# Reading an antibody interface on a bacterial acetamidase

How does an antibody grip a surface that is both greasy and charged? This site on a bacterial acetamidase mixes nonpolar side chains with acids, bases and backbone groups. A binder has to cover the first while leaving the others with suitable partners or access to water.

Target sequence: MKAILRFAPATHFITMGLHPDLNEAARIATREMIDFLVSEKGMTRDEAYQLSSLAVDLHVTQVVDDTKGIHAMLPKAIFR

Starting antibody Fv, heavy and light variable domains: VH: EVQLVQSGAEVKKPGESLKISCKGSGYSLTISFIGWVRQMPGKGLEWMGIILSLLGSTRYSPSFQGQVTISADKSISTAYLQWSSLKASDTAMYYCARVIYERRTEISDIWGQGTMVTVSS VL: DIQMTQSPSTLSASVGDRVTITCRASQSISDYLAWYQQRPGKAPKLLIYKASALESGVPSRFSGSGSGTEFTLTISSLQPDDFATYYCQHPRFNPDWNTFGQGTKVEIK

Modelled complex:
């Protein structure tokens, strides 16, 4: 099972970070997206970082008790 | 049937502002990168920068950073290239192109027809 | 910081000729290289990506090869529509953009 484990809209790849600290949740989501780009799209980590800086959007999905959720969202349409 | 249609040719004087456009047809620009390429008369191709209109994320080549502005209006599937103060050296053909990823590489698979900009006194 | 150098700058050929254009990168770029055709007064058209992958709709007389620093575009039997300028490109988004080669003009002999 890859970093894209959530039921996702057809338009985006989505990875998730869950953590009590919102900044750490964002770091987890971003790391999972980098790992996805490396493993599933065959990028180097440097390439994945560069693409992510341009095309990945971070969304706060929920705040439940002490747990914060972040989606890292990457449009599928940037790939052919 | 996917196309990029650019605004028409422009004749301007030094010091004037200009904004040229690139409109997507048959797909939405809000879900892909659009890049701008300059070709000076009789010269080769020069990459200027790219935008992802969904996020407004831009990246300029070092030669063009601070020289032009790349923007987009996602509601009308249009990307823009603009100058606040044109110079005679801005005389060139300007192309927009879709930038998309295939086999881990960027490709420019769809190009606009070009916009000729002439800047002369 | 990566320089793309094409050779020759201009090439004269006849219909039916085999044409070879070369592109050299100043440092290894693996197979991240594309070729474009530009006919006079027209926008560039993608021919080859990833050094050797033929873009859909491009005639099979076009082929690309190479990796590392040396790359070639070959037209096996030149046709009237092939008189154009050809550009190689390293397509990465990095601080040293504008990685097109200077172009190779293929003219009628």
């Amino acid at each position: 099972m890859k970093a894209i484990l959530r039921f996702a809209p057809a338009t985006h790849f989505i990875t998730m970070g869950l953590h009590p600290d919102l900044n750490e949740a964002a770091r987890i989501a971003t790391r999972e997206m980098i790992d996805f780009l490396v493993s599933e799209k065959g990028m180097t980590r440097d390439e994945a970082y560069q693409l992510s800086s341009l095309a990945v959007d971070l969304h706060v999905t929920q705040v439940v008790d002490d747990t914060k959720g972040i989606h890292a969202m990457l449009p599928k349409a940037i790939f052919r | 049937e996917v196309q990029l249609v650019q605004s028409g040719a422009e004749v301007k004087k030094p010091g004037e502002s200009l904004k040229i456009s690139c409109k997507g047809s048959g797909y939405s620009l809000t879900i892909s990168f659009i890049g701008w390429v300059r070709q000076m008369p009789g010269k080769g191709l020069e990459w200027m920068g790219i935008i992802l209109s969904l996020l407004g994320s831009t990246r300029y080549s070092p030669s063009f950073q601070g020289q032009v502005t790349i923007s987009a209006d996602k509601s009308i599937s249009t990307a823009y290239l603009q100058w606040s103060s044109l110079k005679a050296s801005d005389t060139a053909m300007y192309y927009c192109a879709r930038v998309i990823y295939e086999r881990r590489t960027e490709i420019s698979d769809i190009w606009g027809q070009g916009t000729m900009v002439t800047v002369s006194s | 910081d990566i320089q793309m150098t094409q050779s020759p700058s201009t090439l004269s050929a006849s219909v039916g000729d085999r044409v070879t254009i070369t592109c050299r990168a100043s440092q290894s770029i693996s197979d991240y290289l594309a070729w474009y055709q530009q006919r006079p007064g027209k926008a560039p058209k993608l021919l080859i990506y990833k050094a050797s992958a033929l873009e859909s709709g491009v005639p099979s007389r076009f082929s690309g090869s190479g990796s590392g620093t040396e790359f070639t575009l070959t037209i096996s039997s030149l046709q009237p529509d092939d008189f154009a300028t050809y550009y190689c490109q390293h397509p990465r988004f990095n601080p040293d953009w504008n990685t097109f080669g200077q172009g190779t003009k293929v003219e009628i002999k």

All structures and binding outcomes here are computed, not measured. Numbering runs sequentially along each chain, and antibody residues are marked heavy or light. Each round mutates the template, the best design so far, which is replaced only when a variant improves on it.

## The heavy CDR loops

Round 1. If we swap in heavy L52H + L54P + I107T, does the binder hold the target any differently?

Result: Yes, it is predicted to lose much of its hold. In the template, heavy Leu52 of CDR-H2 rests on target Ala55, heavy Leu54 grazes target His12 and Pro75, and heavy Ile107 brushes target Arg80. The variant has no reliable pose, so its contacts are unknown. Histidine adds polarity at a nonpolar contact, and proline may distort the loop.

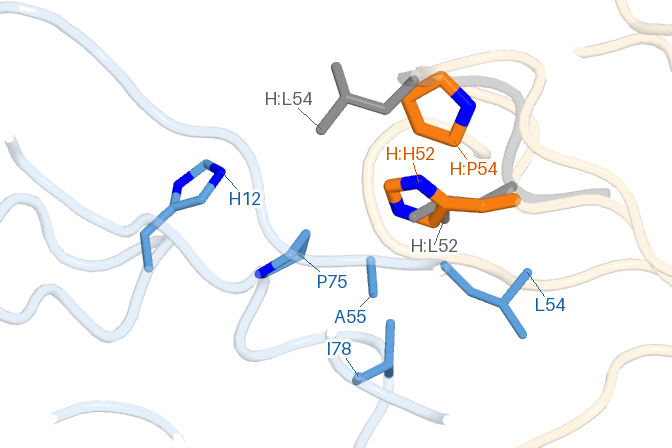
Heavy L52H + L54P overlaid on the template pose near target Ala55 and Pro75, with old side chains gray, new ones orange and target residues blue. Each close-up shows one of several predicted models, with close polar atoms joined by dashes; the text follows the consensus of the predictions, so the two can differ.

Round 2. Is heavy I31V + L55M expected to increase affinity?

Result: No; little change is expected, and the template stays. In CDR-H1, heavy Val31 touches target Ala77 as isoleucine does. Heavy Met55 keeps leucine's contact with target Asp57 and trades target Ala55 for Val56. Both swaps preserve nonpolar character, which may explain the tolerance.

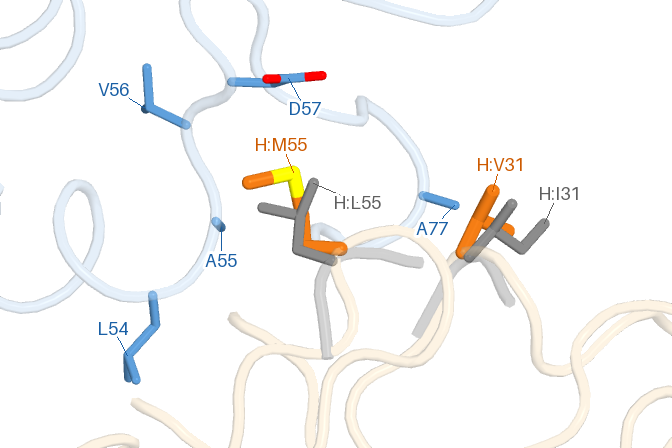
Heavy I31V + L55M beside target Ala55, Val56, Asp57 and Ala77.

## Around target Arg80 and CDR-H3

Round 3. Could heavy E102R + light F93Y give a tighter hold?

Result: No, the predicted hold is far looser. Heavy Glu102 in CDR-H3 forms a salt bridge with target Arg80, while light Phe93 only skims target Leu54. The variant cannot be placed with confidence, but facing one arginine with another is a plausible cause.

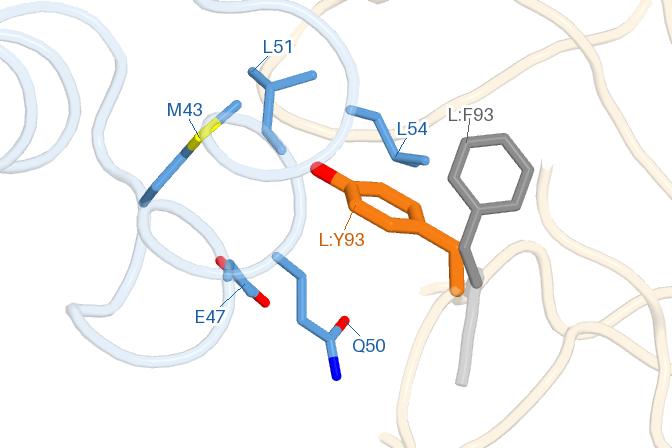
Light F93Y overlaid on the template pose near target Gln50, Leu51 and Leu54.

Round 4. Does heavy D109Y + light Y49G leave binding intact?

Result: No, predicted binding is badly impaired. Heavy Asp109 also pairs with target Arg80, which light Tyr49, a framework residue, lightly touches. With no dependable model of the variant, we can only infer that losing a charge and a neighboring ring leaves that arginine poorly accommodated.

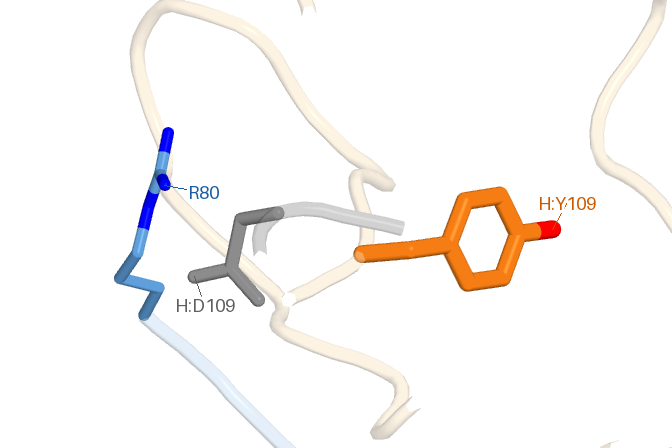
Heavy D109Y overlaid on the template pose beside target Arg80.

Round 5. With heavy S57W + Y101K + light N94H, does the hold change?

Result: Yes, it is predicted to weaken sharply. Heavy Ser57 hydrogen-bonds to the backbone of target Leu54. Heavy Tyr101 lies against target Met43 and Phe79 and makes backbone hydrogen bonds with target Ile78 and Arg80. Light Asn94 just reaches target Gln50. The new pose is uncertain; tryptophan may crowd serine's space, and lysine brings charge to a greasy patch.

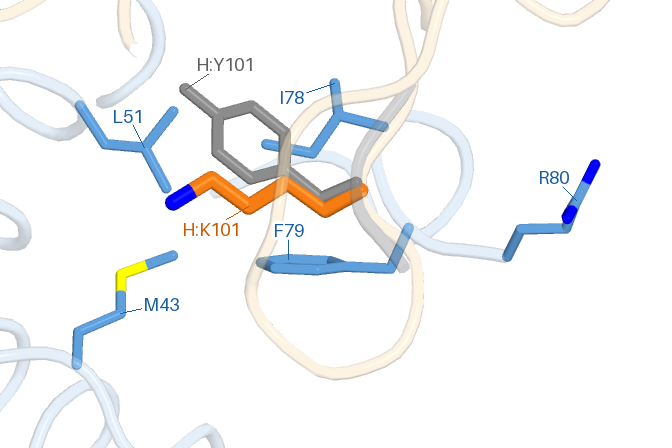
Heavy Y101K overlaid on the template pose among target Met43, Leu51, Ile78 and Phe79.

Round 6. Is heavy L55A + I100M + light E55Y expected to raise affinity?

Result: No; a decrease is expected. Alanine shortens heavy Leu55, methionine reshapes heavy Ile100 against target Ile78 and Arg80, and tyrosine removes the charge that light Glu55 in CDR-L2 offers that arginine. Without a trustworthy pose, the lost salt bridge is only one suspect.

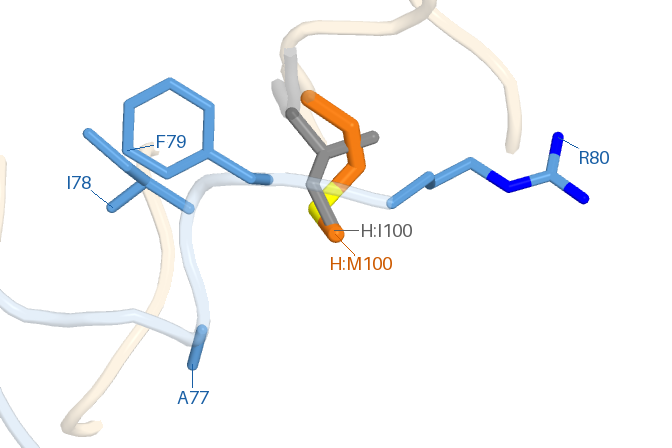
Heavy I100M near target Ile78, Phe79 and Arg80.

## CDR-H2 and target Ala55

Round 7. Could heavy L55Y + S57W tighten the hold?

Result: No, a much looser hold is predicted. Large rings replace the leucine beside target Ala55 and Asp57 and the serine bonded to target Leu54. No convincing pose emerges. Heavy S57W also appears in round 5, suggesting limited room there, although it is never tested alone.

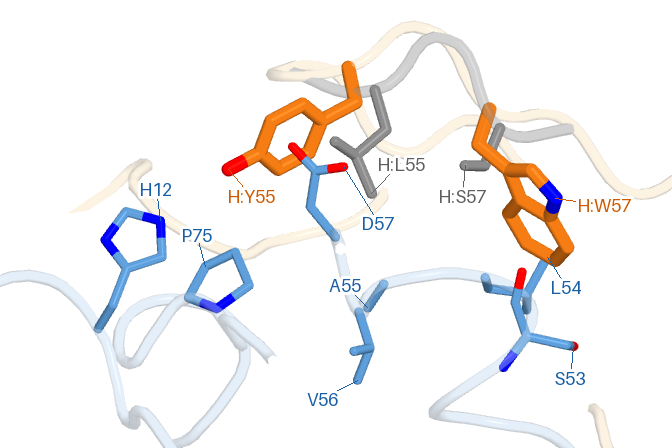
Heavy L55Y + S57W overlaid on the template pose along target Leu54, Ala55 and Asp57.

Round 8. Does heavy L52M + L55H + light E55Y preserve binding?

Result: No, it impairs predicted binding. Both heavy-chain leucines that meet target Ala55 change, and the light Glu55 salt bridge to target Arg80 goes. The pose is again unresolved. The resemblance to round 6 points toward light E55Y, but both variants also alter heavy Leu55.

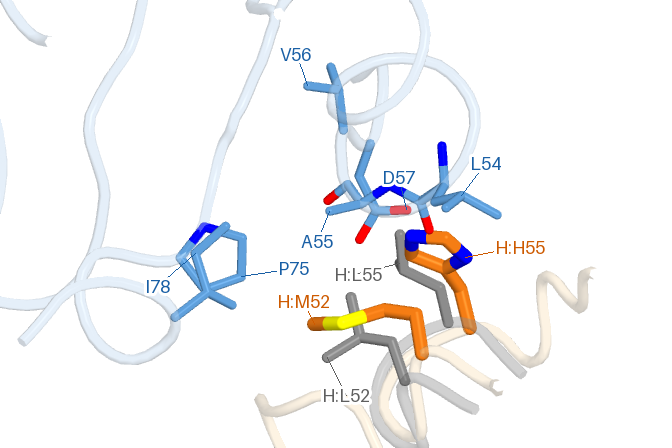
Heavy L52M + L55H near target Ala55, Val56 and Asp57.

Round 9. If we introduce heavy I31F + L52D, does the binder hold on differently?

Result: Yes, a large loss is predicted. The template's contacts here, with target Ala77 and Ala55 respectively, are nonpolar. The variant's are undetermined, but burying aspartate against alanine would strip water from a charge without supplying a partner. The bulkier phenylalanine could also contribute.

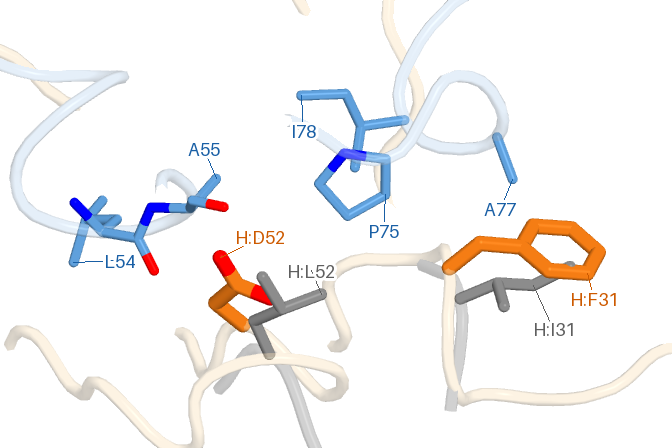
Heavy I31F + L52D overlaid on the template pose near target Ala55, Pro75 and Ala77.

## The patch at target Leu51, Ile78 and Phe79

Round 10. Is heavy I31D + F33L + Y101L expected to increase affinity?

Result: No; it should stay about the same. Heavy Asp31 meets target Pro75 instead of Ala77. Heavy Leu33 keeps phenylalanine's contacts with target Leu54 and Ile78 but loses Leu51 and Ala55. Heavy Leu101 exchanges target Met43 for Leu51, retaining Phe79 and the backbone bonds. Gains and losses may cancel, and the starting design remains the template.

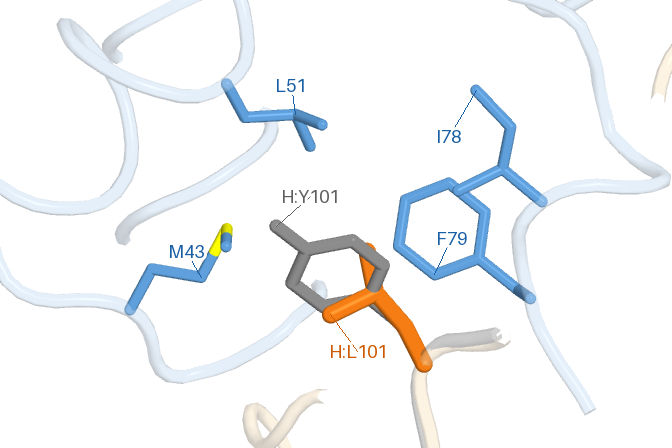
Heavy Y101L among target Met43, Leu51, Ile78 and Phe79.

Round 11. Could heavy R59N + Y101R + light Y49M strengthen the hold?

Result: No, the modelled hold is looser. Asparagine shortens heavy Arg59, which leans on target Leu54, and methionine replaces the light-chain ring near target Arg80. No pose is secure, though arginine at heavy 101, like lysine earlier, may be a poor match for nonpolar surroundings.

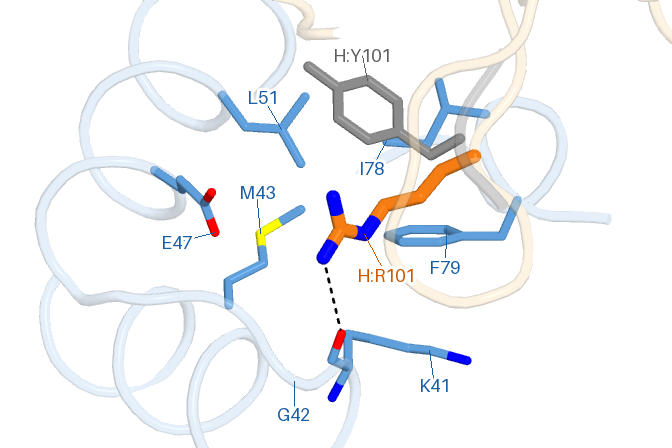
Heavy Y101R near target Met43, Glu47, Leu51 and Phe79.

Round 12. Does heavy F33L + Y101L + I107L leave binding intact?

Result: Yes, predicted binding is essentially untouched, so the template stands. Heavy Leu33 again covers less than phenylalanine, while heavy Leu101 nestles against target Leu51, Ile78 and Phe79 with its backbone bonds preserved. Heavy Leu107 grazes target Arg80 as before. Position 101 apparently does not require a ring.

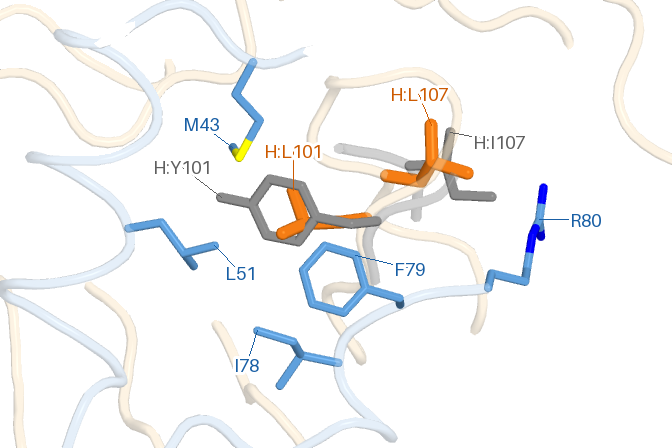
Heavy Y101L + I107L near target Leu51, Ile78, Phe79 and Arg80.

Round 13. With heavy F33W + I100Q + Y101V, is the hold any different?

Result: Yes, it is predicted to be far weaker, with no well-defined pose. Tryptophan may overfill the space by target Leu51 and Leu54, glutamine adds polarity beside target Ile78, and valine may be too short to replace tyrosine against target Phe79. We cannot separate these possibilities.

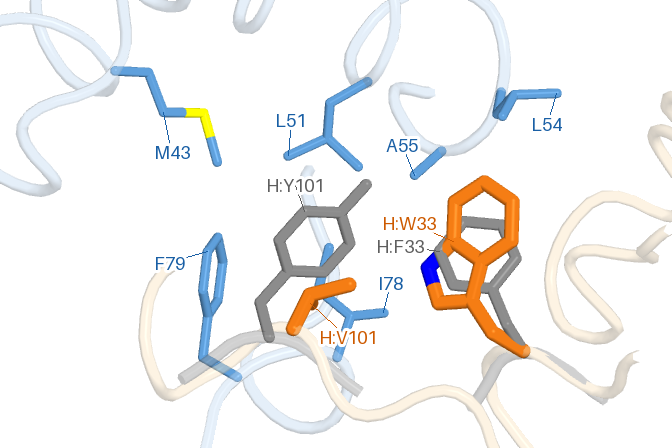
Heavy F33W + Y101V overlaid on the template pose near target Leu51, Leu54 and Phe79.

Round 14. Is heavy I31D + Y101L + light P91V expected to raise affinity?

Result: Yes, an increase is expected, and this becomes the template. Heavy Leu101 contacts target Leu51 and Phe79 and keeps its backbone bonds, while heavy Asp31 only skims target Pro75, Ala77 and Ile78. Heavy Phe33 loses target Ala55. Light 91 makes no lasting contact before or after, yet light Phe93 now settles against target Gln50 and Leu54, perhaps because removing proline lets CDR-L3 adjust. Compared with round 10, this variant both retains heavy Phe33 and adds light Val91, so either could matter.

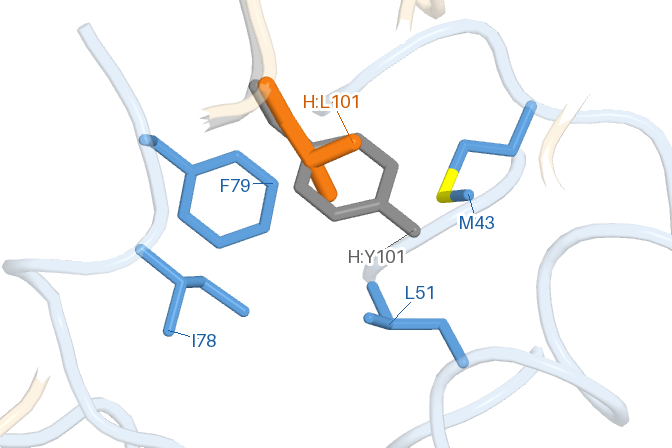
Heavy Y101L beside target Met43, Leu51, Ile78 and Phe79.

Round 15. Could heavy L54Y + L101D + light E55Q give a tighter hold?

Result: No, a far looser one is predicted, and the pose is unreliable. Aspartate puts charge where leucine meets target Leu51 and Phe79, and glutamine neutralizes a partner of target Arg80. Both are plausible costs. The effect of tyrosine near target His12 and Pro75 is unclear.

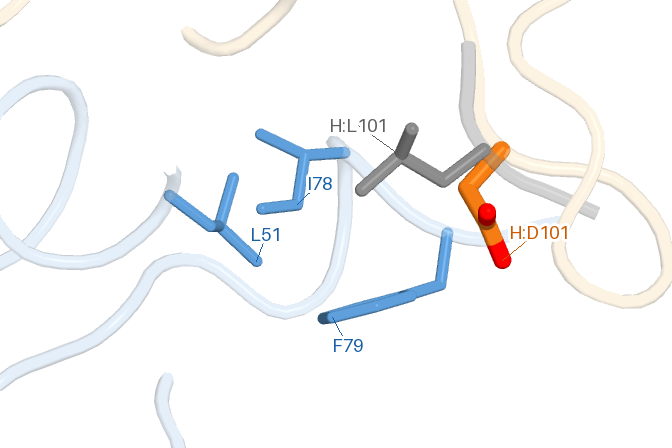
Heavy L101D overlaid on the template pose by target Leu51, Ile78 and Phe79.

## The loops facing target Ala55 and Glu47

Round 16. Does heavy L52F + L55K leave binding intact?

Result: Yes, and predicted binding improves, so both mutations join the template. Where leucine meets only target Ala55, heavy Phe52 also spans target Leu54, Pro75 and Ile78. Heavy Lys55 gives up target Asp57, keeps Ala55, and hydrogen-bonds to the backbone of target Ser53 and Val56. Broader nonpolar cover and a well-partnered amine may both help.

Elsewhere, heavy Asp31 closes on target Pro75, and heavy Arg103 gains target Lys41 and a bond to the Glu40 backbone. Heavy Arg104 no longer rests on target Gly42, and heavy Glu102 loses its salt bridge to target Arg80, which therefore seems dispensable here.

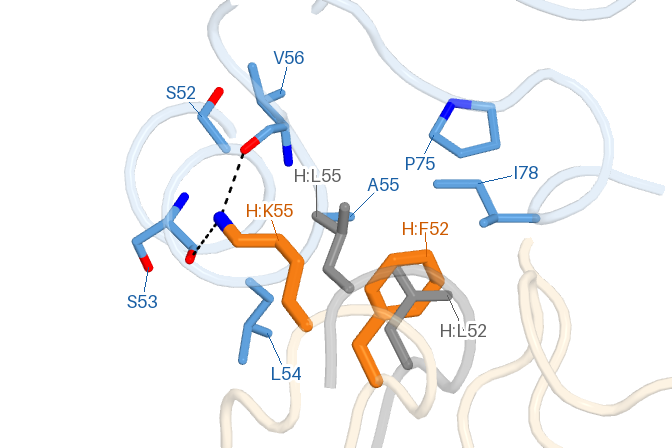
Heavy L52F + L55K near target Ser53, Ala55, Val56, Pro75 and Ile78.

Round 17. If we swap in heavy L29F + I100V + light R92L, does the hold change?

Result: Yes, the binder is predicted to hold on better, and these mutations are kept. Heavy 29 has no stable target contact either way. Heavy Val100 keeps target Arg80 but loses Phe79, and light Leu92 merely brushes target Glu47, giving up arginine's salt bridge. These contacts do not explain the gain. An indirect adjustment might: heavy Asp31 gains target Ala77 and a backbone bond with Ile78, and heavy Lys55 reaches target Leu54.

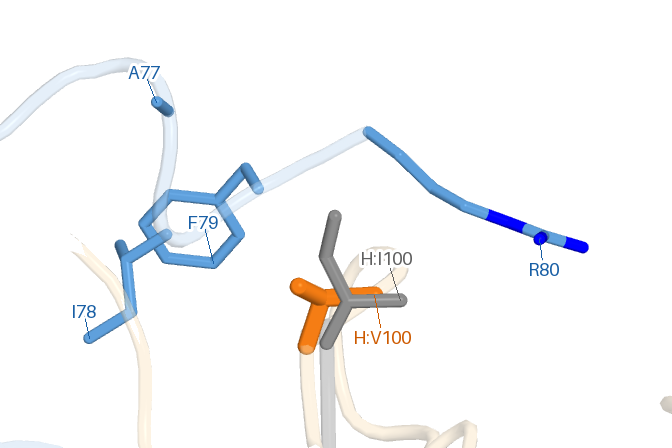
Heavy I100V beside target Ile78, Phe79 and Arg80.

## The whole interface

The round 17 design is the best overall, with a confidently modelled interface and predicted binding far better than the start. It carries heavy L29F + I31D + L52F + L55K + I100V + Y101L and light P91V + R92L.

Final sequence: VH: EVQLVQSGAEVKKPGESLKISCKGSGYSFTDSFIGWVRQMPGKGLEWMGIIFSLKGSTRYSPSFQGQVTISADKSISTAYLQWSSLKASDTAMYYCARVVLERRTEISDIWGQGTMVTVSS VL: DIQMTQSPSTLSASVGDRVTITCRASQSISDYLAWYQQRPGKAPKLLIYKASALESGVPSRFSGSGSGTEFTLTISSLQPDDFATYYCQHVLFNPDWNTFGQGTKVEIK

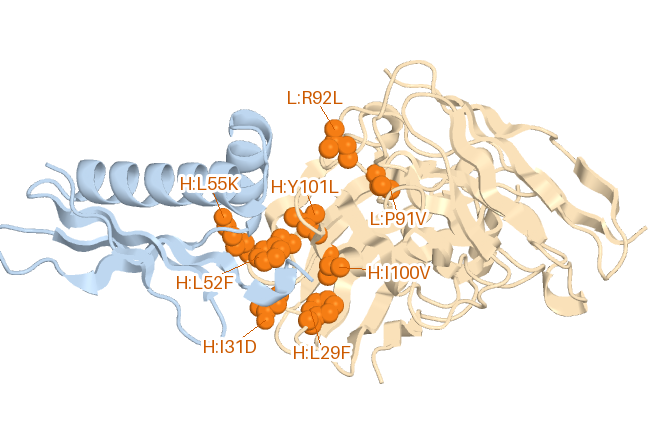
The final complex, with the target pale blue, the binder pale orange and side chains that differ from the start as orange spheres.

So what does this target want? The predictions favor nonpolar cover for target Leu51, Leu54, Ala55, Ile78 and Phe79, supplied by heavy Phe33, Phe52 and Leu101 together with light Phe93. They favor hydrogen bonds to the target backbone, from the side chains of heavy Lys55 and Ser57 and the backbones of heavy 31 and 101. They also favor acids around target Arg80: heavy Asp109, light Glu55 and heavy Glu102, whose salt bridge returns in the final model. Target Glu47 finds a basic partner there in heavy Arg104.

The predictions disfavor variants with charge at heavy 101, aspartate at heavy 52, tryptophan at heavy 33 or 57, or replacement of the acids facing target Arg80. Because mutations always come in combination, these preferences are inferences from patterns across the rounds.